How does a small helical protein grip a sheet where arginines and other polar side chains lie among scattered hydrophobic ones? Burying nonpolar surface can pay, but covering a charge without giving it a partner is costly. Here the target is an LppA-like lipoprotein from Thermomonosporaceae, and the binder is a 69-residue minibinder.

Target: MKVTRICALVLALGSGCAHGMTLPEAADRLESDSRGVLAEGARRLGAPGARPRIVFNDRHPCGGGRSRRLLRGTVPLRHGPDPRVDLDNATDVTIGLARARGYRLERPPAITRKFRTFTMAREGSIVRMVVQLHGGHHSSMRIDASTVCLPGA

Starting binder: MSERSEEIFAQILYVILQMLDTGVSASEIAAIIEEMVGDADELTEAQKRRLLRKLRAELRRAERRRARQ

Predicted complex (target, then binder):
């Protein structure tokens, strides 16, 4: 009884109840998820030879010692004679790819003849992806992803 | 505005606010708004002009809110 092994040092500072991601962890998640959706999007929806392109992946200050990560990526998409058919399929596939990575659709997509735009967010809303699908002869997927403002470098 | 144009307004407004929150510039968002509104074939030109004015006003309002934070 005198030699008691106590594994009660599970206490982390600011811990236990609602441990939030650090900025590096959230940025890694954002980058991994965005690259994954773009890469799978290119395979399933891409124009011939399409490759994802990361336009930027940058840290931006928020003030108060907080920062966030912003990422933009694009993929040229294939298109047929009817942009509505292409966009409906691309929307369903892209939502599915994000859902497989733990994202949820926040609201129904904005829909016009040649556009679909929607936001996917992870539970806890630490990472968001705004997806823009453009139909027609210059069909493309664009993702603008961001973290919330978090402390750290 | 018609029921359809109100729906389009609400959909685009939500997207505008999310794009702004993810760091898309206001000038880029304004160009996207113009393109999407112009592509809304079910709206008359008068409805499109009205919708575009309303969305631009909301973008400017949201921009000012972010600047205060």
């Amino acid at each position: 009884m005198k030699v008691t092994r106590i594994c009660a040092l599970v206490l982390a500072l600011g811990s236990g109840c609602a441990h939030g991601m650090t900025l590096p962890e959230a940025a890694d998640r954002l980058e991994s998820d965005s690259r994954g959706v773009l890469a799978e999007g290119a395979r399933r929806l891409g124009a011939p030879g399409a490759r994802p392109r990361i336009v930027f992946n940058d840290r931006h200050p928020c003030g108060g010692g907080r920062s966030r990560r912003l990422l933009r990526g694009t993929v040229p998409l294939r298109h047929g004679p009817d942009p509505r058919v292409d966009l409906d399929n691309a929307t369903d596939v892209t939502i599915g790819l994000a859902r497989a990575r733990g994202y949820r659709l926040e609201r129904p997509p904005a829909i016009t003849r040649k556009f679909r735009t929607f936001t996917m967010a992870r539970e806890g809303s630490i990472v968001r992806m705004v997806v823009q699908l453009h139909g027609g002869h210059h069909s493309s997927m664009r993702i603008d992803a961001s973290t919330v403002c978090l402390p750290g470098a | 505005m018609s029921e359809r144009s109100e729906e389009i307004f609400a959909q685009i407004l939500y997207v505008i606010l999310q794009m702004l929150d993810t760091g898309v510039s206001a000038s880029e968002i304004a160009a996207i708004i113009e393109e999407m509104v112009g592509d809304a074939d079910e709206l008359t030109e008068a409805q499109k002009r009205r919708l575009l004015r309303k969305l631009r006003a909301e973008l400017r309002r949201a921009e000012r809110r972010r600047a205060r934070q």

All structures and outcomes here are computed, with no experiment behind them. Each candidate is compared with the baseline, the best design so far.

Q: What is the net effect on binding of T to V at position 22 together with S to A at position 27?

A: A large predicted gain, and the pair becomes the baseline. On helix 1, T22 rests against target S146, while V22 also reaches R128, V130 and D144. Trading a hydroxyl for a methyl plausibly suits the nonpolar V130. Position 27, on helix 2, makes no lasting contact either way, but neither mutation is tested alone, so the credit cannot be divided.

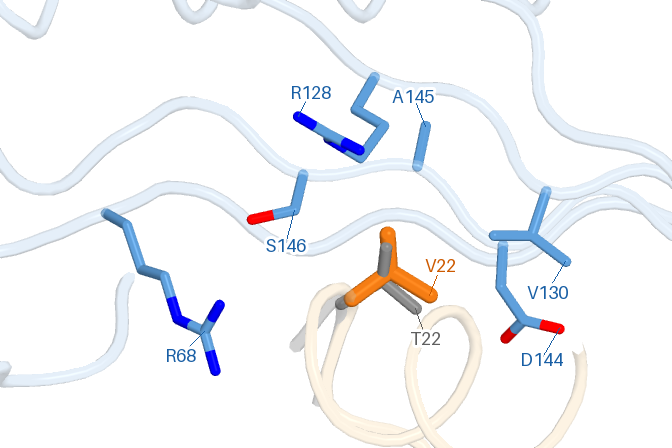
T to V at position 22 near target R128, V130, D144 and S146, with the old side chain gray, the new one orange and target residues blue. These views use one predicted model apiece and draw its polar contacts as dashes; a bond that most other predictions lack is treated as absent in the text.

Q: What does R to K at position 4 do to binding?

A: Nothing notable is predicted, and the baseline stands. R4, early in helix 1, only grazes target I111, and K4 has no persistent contact, so little seems to be at stake.

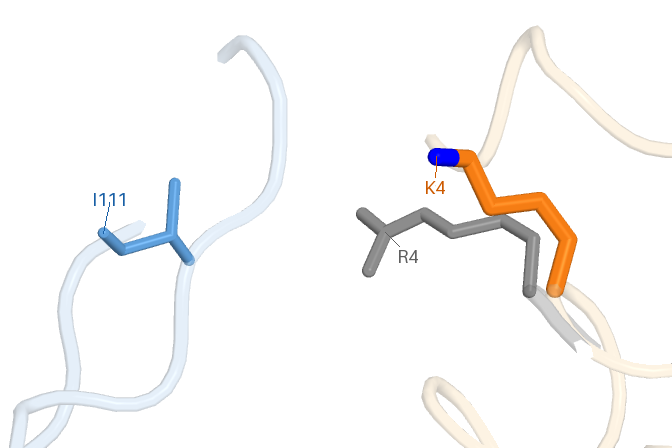
R to K at position 4, with target I111.

Q: Would V to K at position 24 count as affinity maturation?

A: No, predicted affinity erodes sharply. This loop valine lies against target D144. Lysine adds a salt bridge to D144 and a hydrogen bond to Q132, but brings its charge close to target R72 and R142. Repulsion probably outweighs the new bonds.

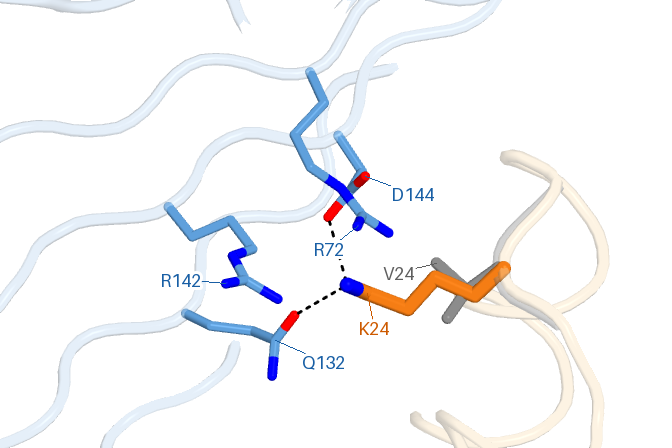
V to K at position 24, with target R72, Q132, R142 and D144.

Q: Is V to Y at position 22 positive, negative or null for affinity?

A: Strongly negative, as modelled. Tyrosine leaves target R128 and V130 for contacts that include F56, L70 and the L71 backbone, while binder V24 loses touch with D144. The ring seems too large for the valine's spot.

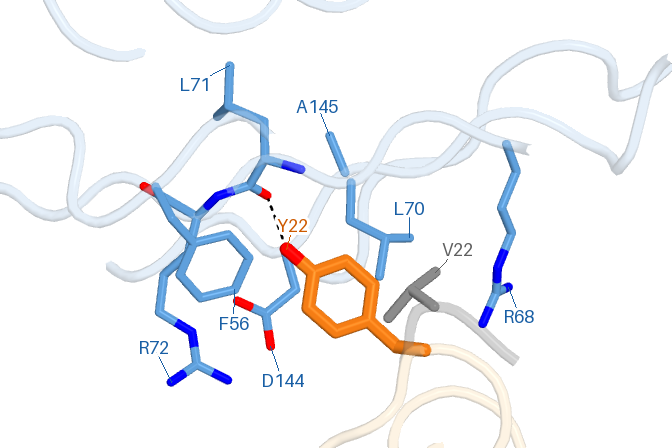
V to Y at position 22, with target F56, R68, L70, L71 and D144.

Q: How should D to M at position 39 bind relative to the baseline?

A: Far worse, by prediction. D39, on helix 2, nestles against target residues 112 to 115, hydrogen bonding to T112 and the backbone of R113 and K114, and forming a salt bridge with R113. Methionine cannot supply that polar chemistry, which may be why the candidate has no reliable binding pose.

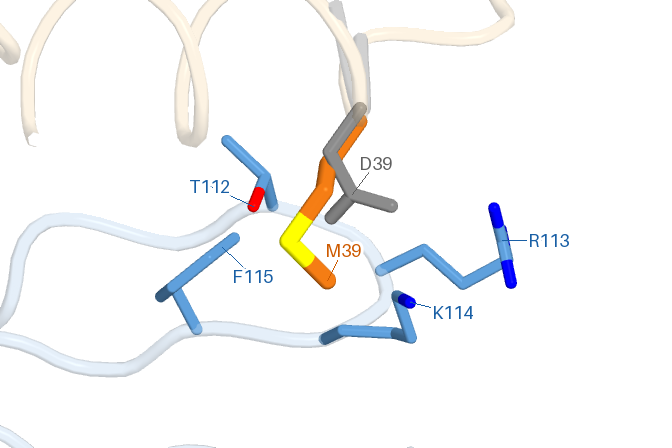
D to M at position 39, laid onto the baseline's pose, with target T112, R113, K114 and F115.

Q: What is the net effect of V to L at position 22?

A: A predicted loss. Leucine still meets target R128, V130 and S146 but gives up D144. Both side chains are hydrophobic, so shape is the likely difference.

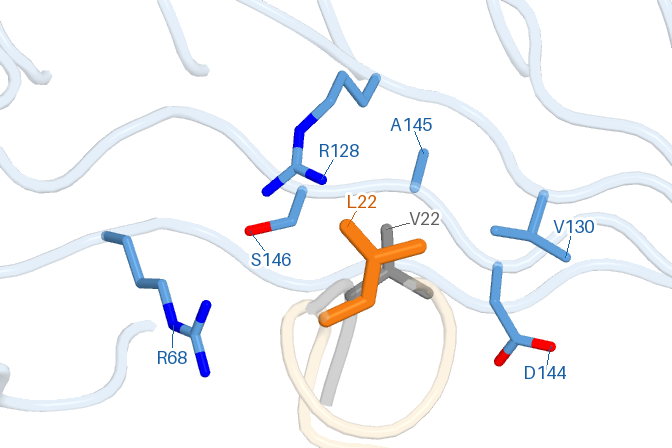
V to L at position 22, with target R128, V130, D144 and S146.

Q: What does E to A at position 28 do to binding?

A: It greatly weakens predicted binding. From helix 2, E28 forms salt bridges with target R72 and R142. Alanine makes no stable contact, apparently leaving both arginines without their binder partner.

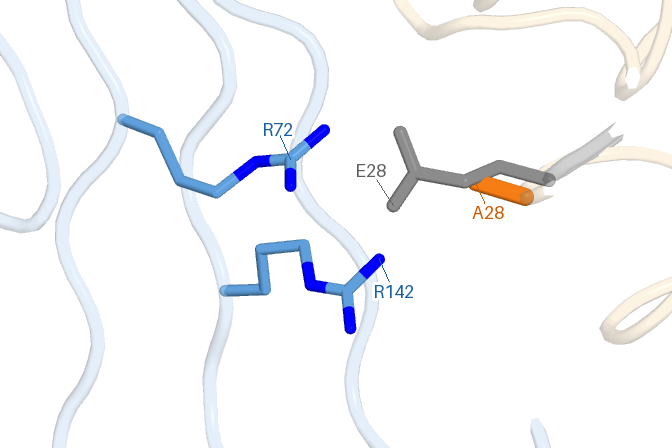
E to A at position 28, with target R72 and R142.

Q: Would E to K at position 28 mature affinity?

A: No, computed affinity falls steeply. The same salt bridges vanish, lysine finds no partner, and binder D39 loses contacts with target T112 and R113. Short and long replacements both suffer, suggesting that the negative charge is what matters.

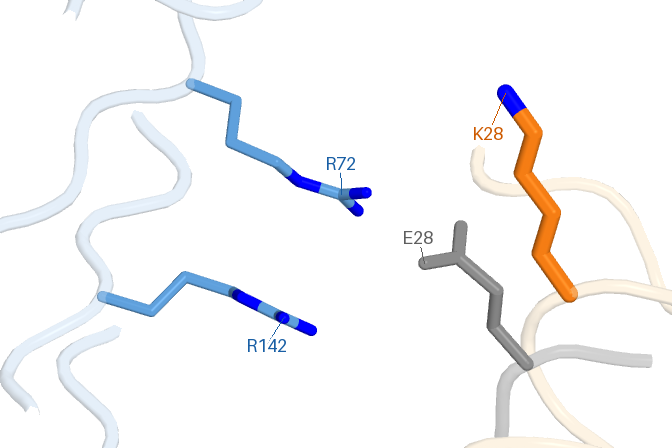
E to K at position 28, with target R72 and R142.

Q: How does Q to I at position 18 rate for affinity?

A: Negative, by prediction. In the baseline, Q18 on helix 1 hydrogen bonds to target R128. Isoleucine instead leans on T119 and V130, and that packing seems not to repay the lost bond.

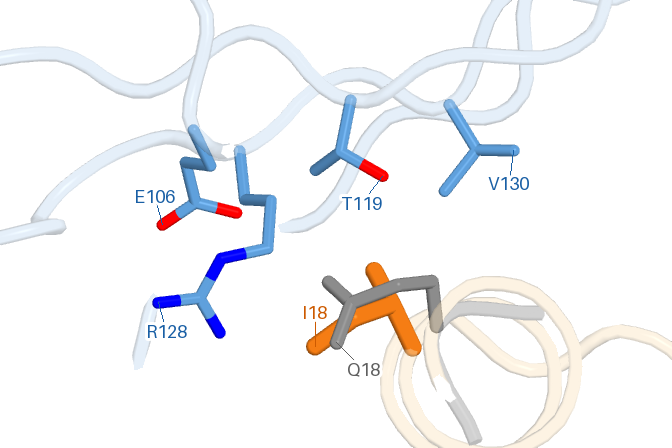
Q to I at position 18, with target T119, R128 and V130.

Q: How should E to I at position 35, combined with D to T at position 39, compare with the baseline?

A: It is expected to bind far worse, and no trustworthy pose emerges. The baseline's E35 lies on target F115, and D39 engages the neighboring loop. Both helix 2 charges disappear beside target R113 and K114. Losing D39 could suffice, given the methionine result, but this pair cannot assign blame.

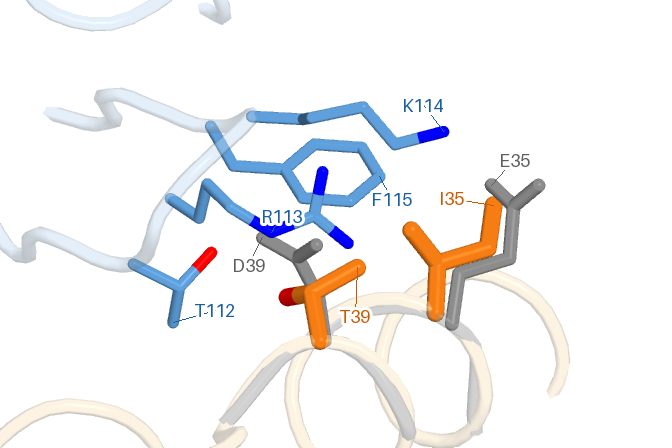
E to I at position 35 and D to T at position 39, laid onto the baseline's pose, with target T112, R113, K114 and F115.

Q: What is the net effect of Y to F at position 14?

A: Essentially none is predicted, so the baseline stays. The helix 1 ring still packs against target R107, but the hydrogen bond to E106 goes with the hydroxyl. That bond appears dispensable.

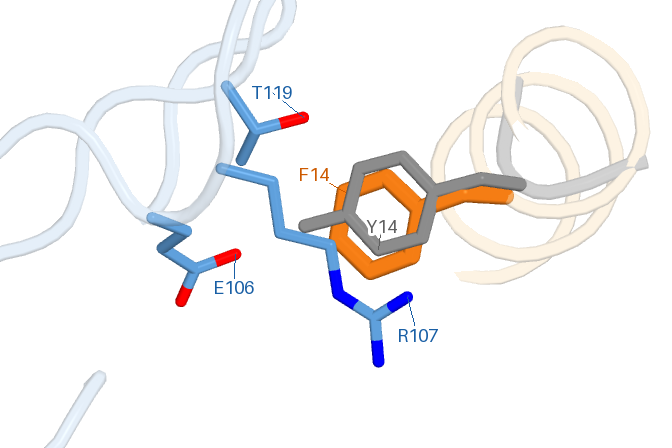
Y to F at position 14, with target E106 and R107.

Q: What does Y to L at position 14 do to binding?

A: It strengthens predicted binding and becomes the baseline. Leucine only brushes target R107 and A110, yet binder Q11 and Q18 gain hydrogen bonds to the backbone of target I111 and T119, respectively. Removing the ring may let helix 1 settle better, even though binder D39 loses some contacts with T112 and R113.

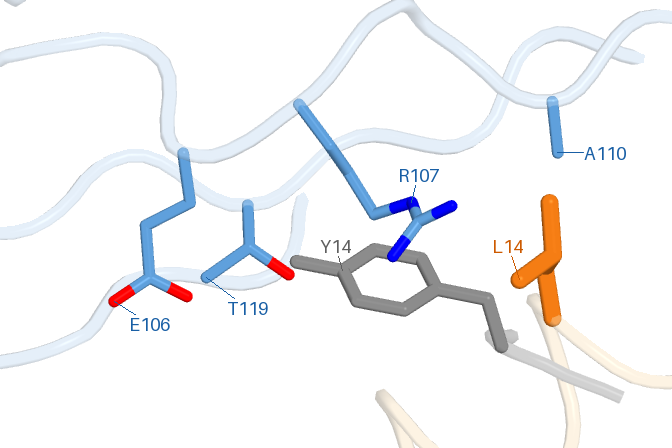
Y to L at position 14, with target E106, R107, A110 and T119.

Q: Would I to L at position 32 count as affinity maturation?

A: Yes, predicted affinity rises, and this mutation is carried forward too. I32, on helix 2, scarcely reaches target Q132 and R142, whereas leucine packs against F115 and Q132. Binder M19 also gains contact with target V130. Moving the branch outward probably fills the space better.

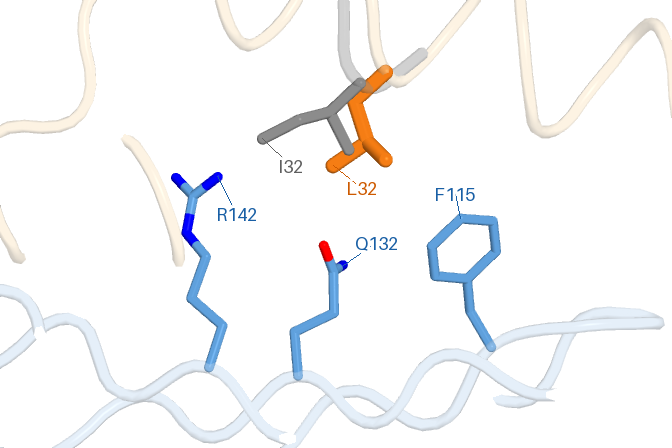
I to L at position 32, with target F115, Q132 and R142.

Q: On this baseline, is V to Y at position 22 positive, negative or null?

A: Strongly negative in the prediction. Valine sits against target V130, D144 and S146, but with tyrosine the binder cannot be placed with confidence. The mutations at 14 and 32 do not appear to have made room for a ring.

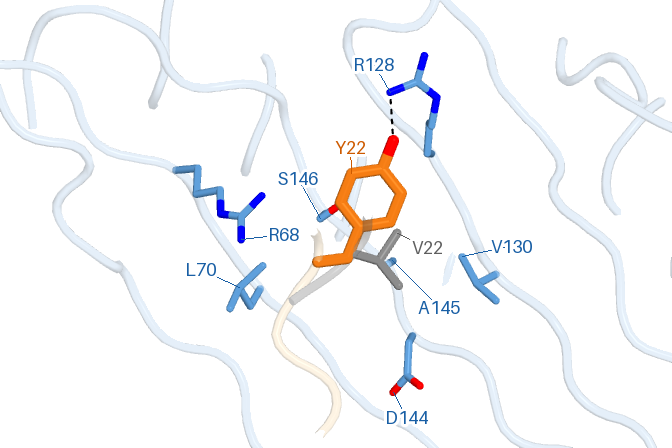
V to Y at position 22, with target V130, D144 and S146.

Q: How should L to F at position 14 bind relative to the baseline?

A: Far worse, as computed. The ring packs on target R107, and binder D21 gains a salt bridge to R128, but binder Q11 and Q18 lose their hydrogen bonds to the target backbone. Phenylalanine matched tyrosine earlier, so either ring may obstruct the seating that leucine allows.

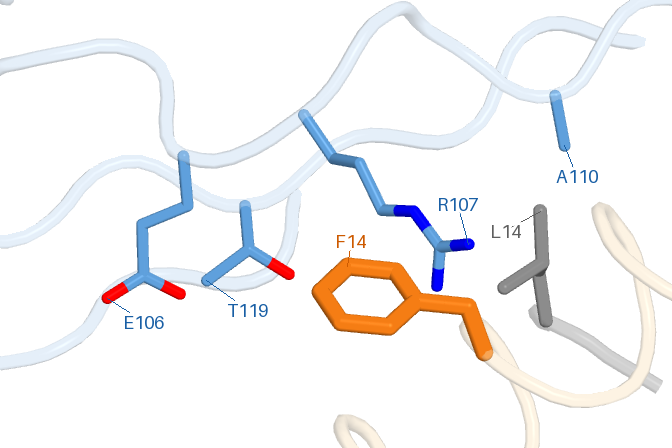
L to F at position 14, with target E106, R107, A110 and T119.

Q: What is the net effect of V to M at position 22?

A: A large predicted loss. Methionine keeps the valine's target contacts and adds A145, yet the same backbone hydrogen bonds from binder Q11 and Q18 disappear. The longer side chain may shift helix 1.

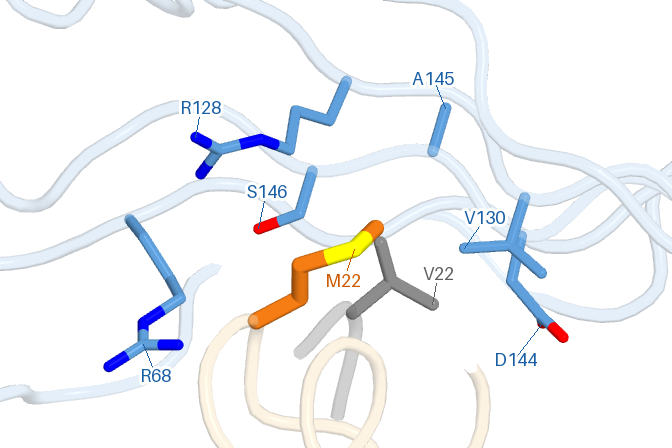
V to M at position 22, with target V130, D144, A145 and S146.

The best design carries Y to L at position 14, T to V at 22, S to A at 27 and I to L at 32. It is predicted to bind far better than the start, with a confidently modelled interface.

Final binder: MSERSEEIFAQILLVILQMLDVGVSAAEIAALIEEMVGDADELTEAQKRRLLRKLRAELRRAERRRARQ

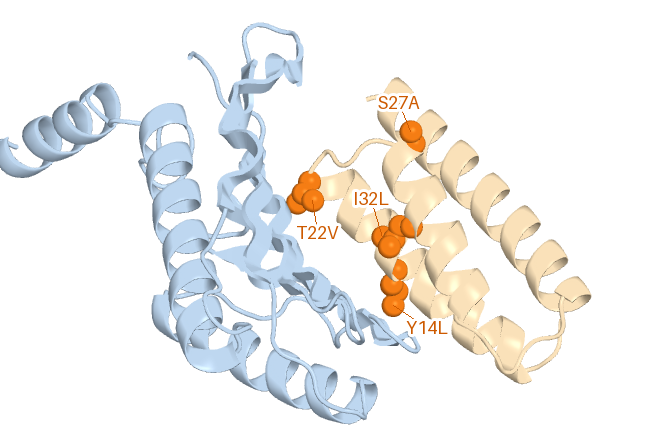
The final complex, with the target pale blue, the binder pale orange and the mutated side chains as orange spheres.

For this target, the predictions favor well-fitted aliphatic side chains on the binder: valine at 22 against target V130, D144 and S146, leucine at 32 against F115 and Q132, and leucine at 14, where it seems to let binder Q11 and Q18 bond to the target backbone. They also favor polar partners: glutamine at 18, glutamate at 28 for target R72 and R142, and aspartate at 39 beside the R113 and K114 loop, although in the final model D39 only packs on K114 and binder D41 makes the salt bridge to R113.

The predictions argue against anything larger than valine at 22, aromatic rings at 14, lysine at 24 or 28 near the target's arginines, and nonpolar replacements at 18, 28 or 39. Extra contacts seem to help only when they preserve the charge pairing and hydrogen bonds that matter most.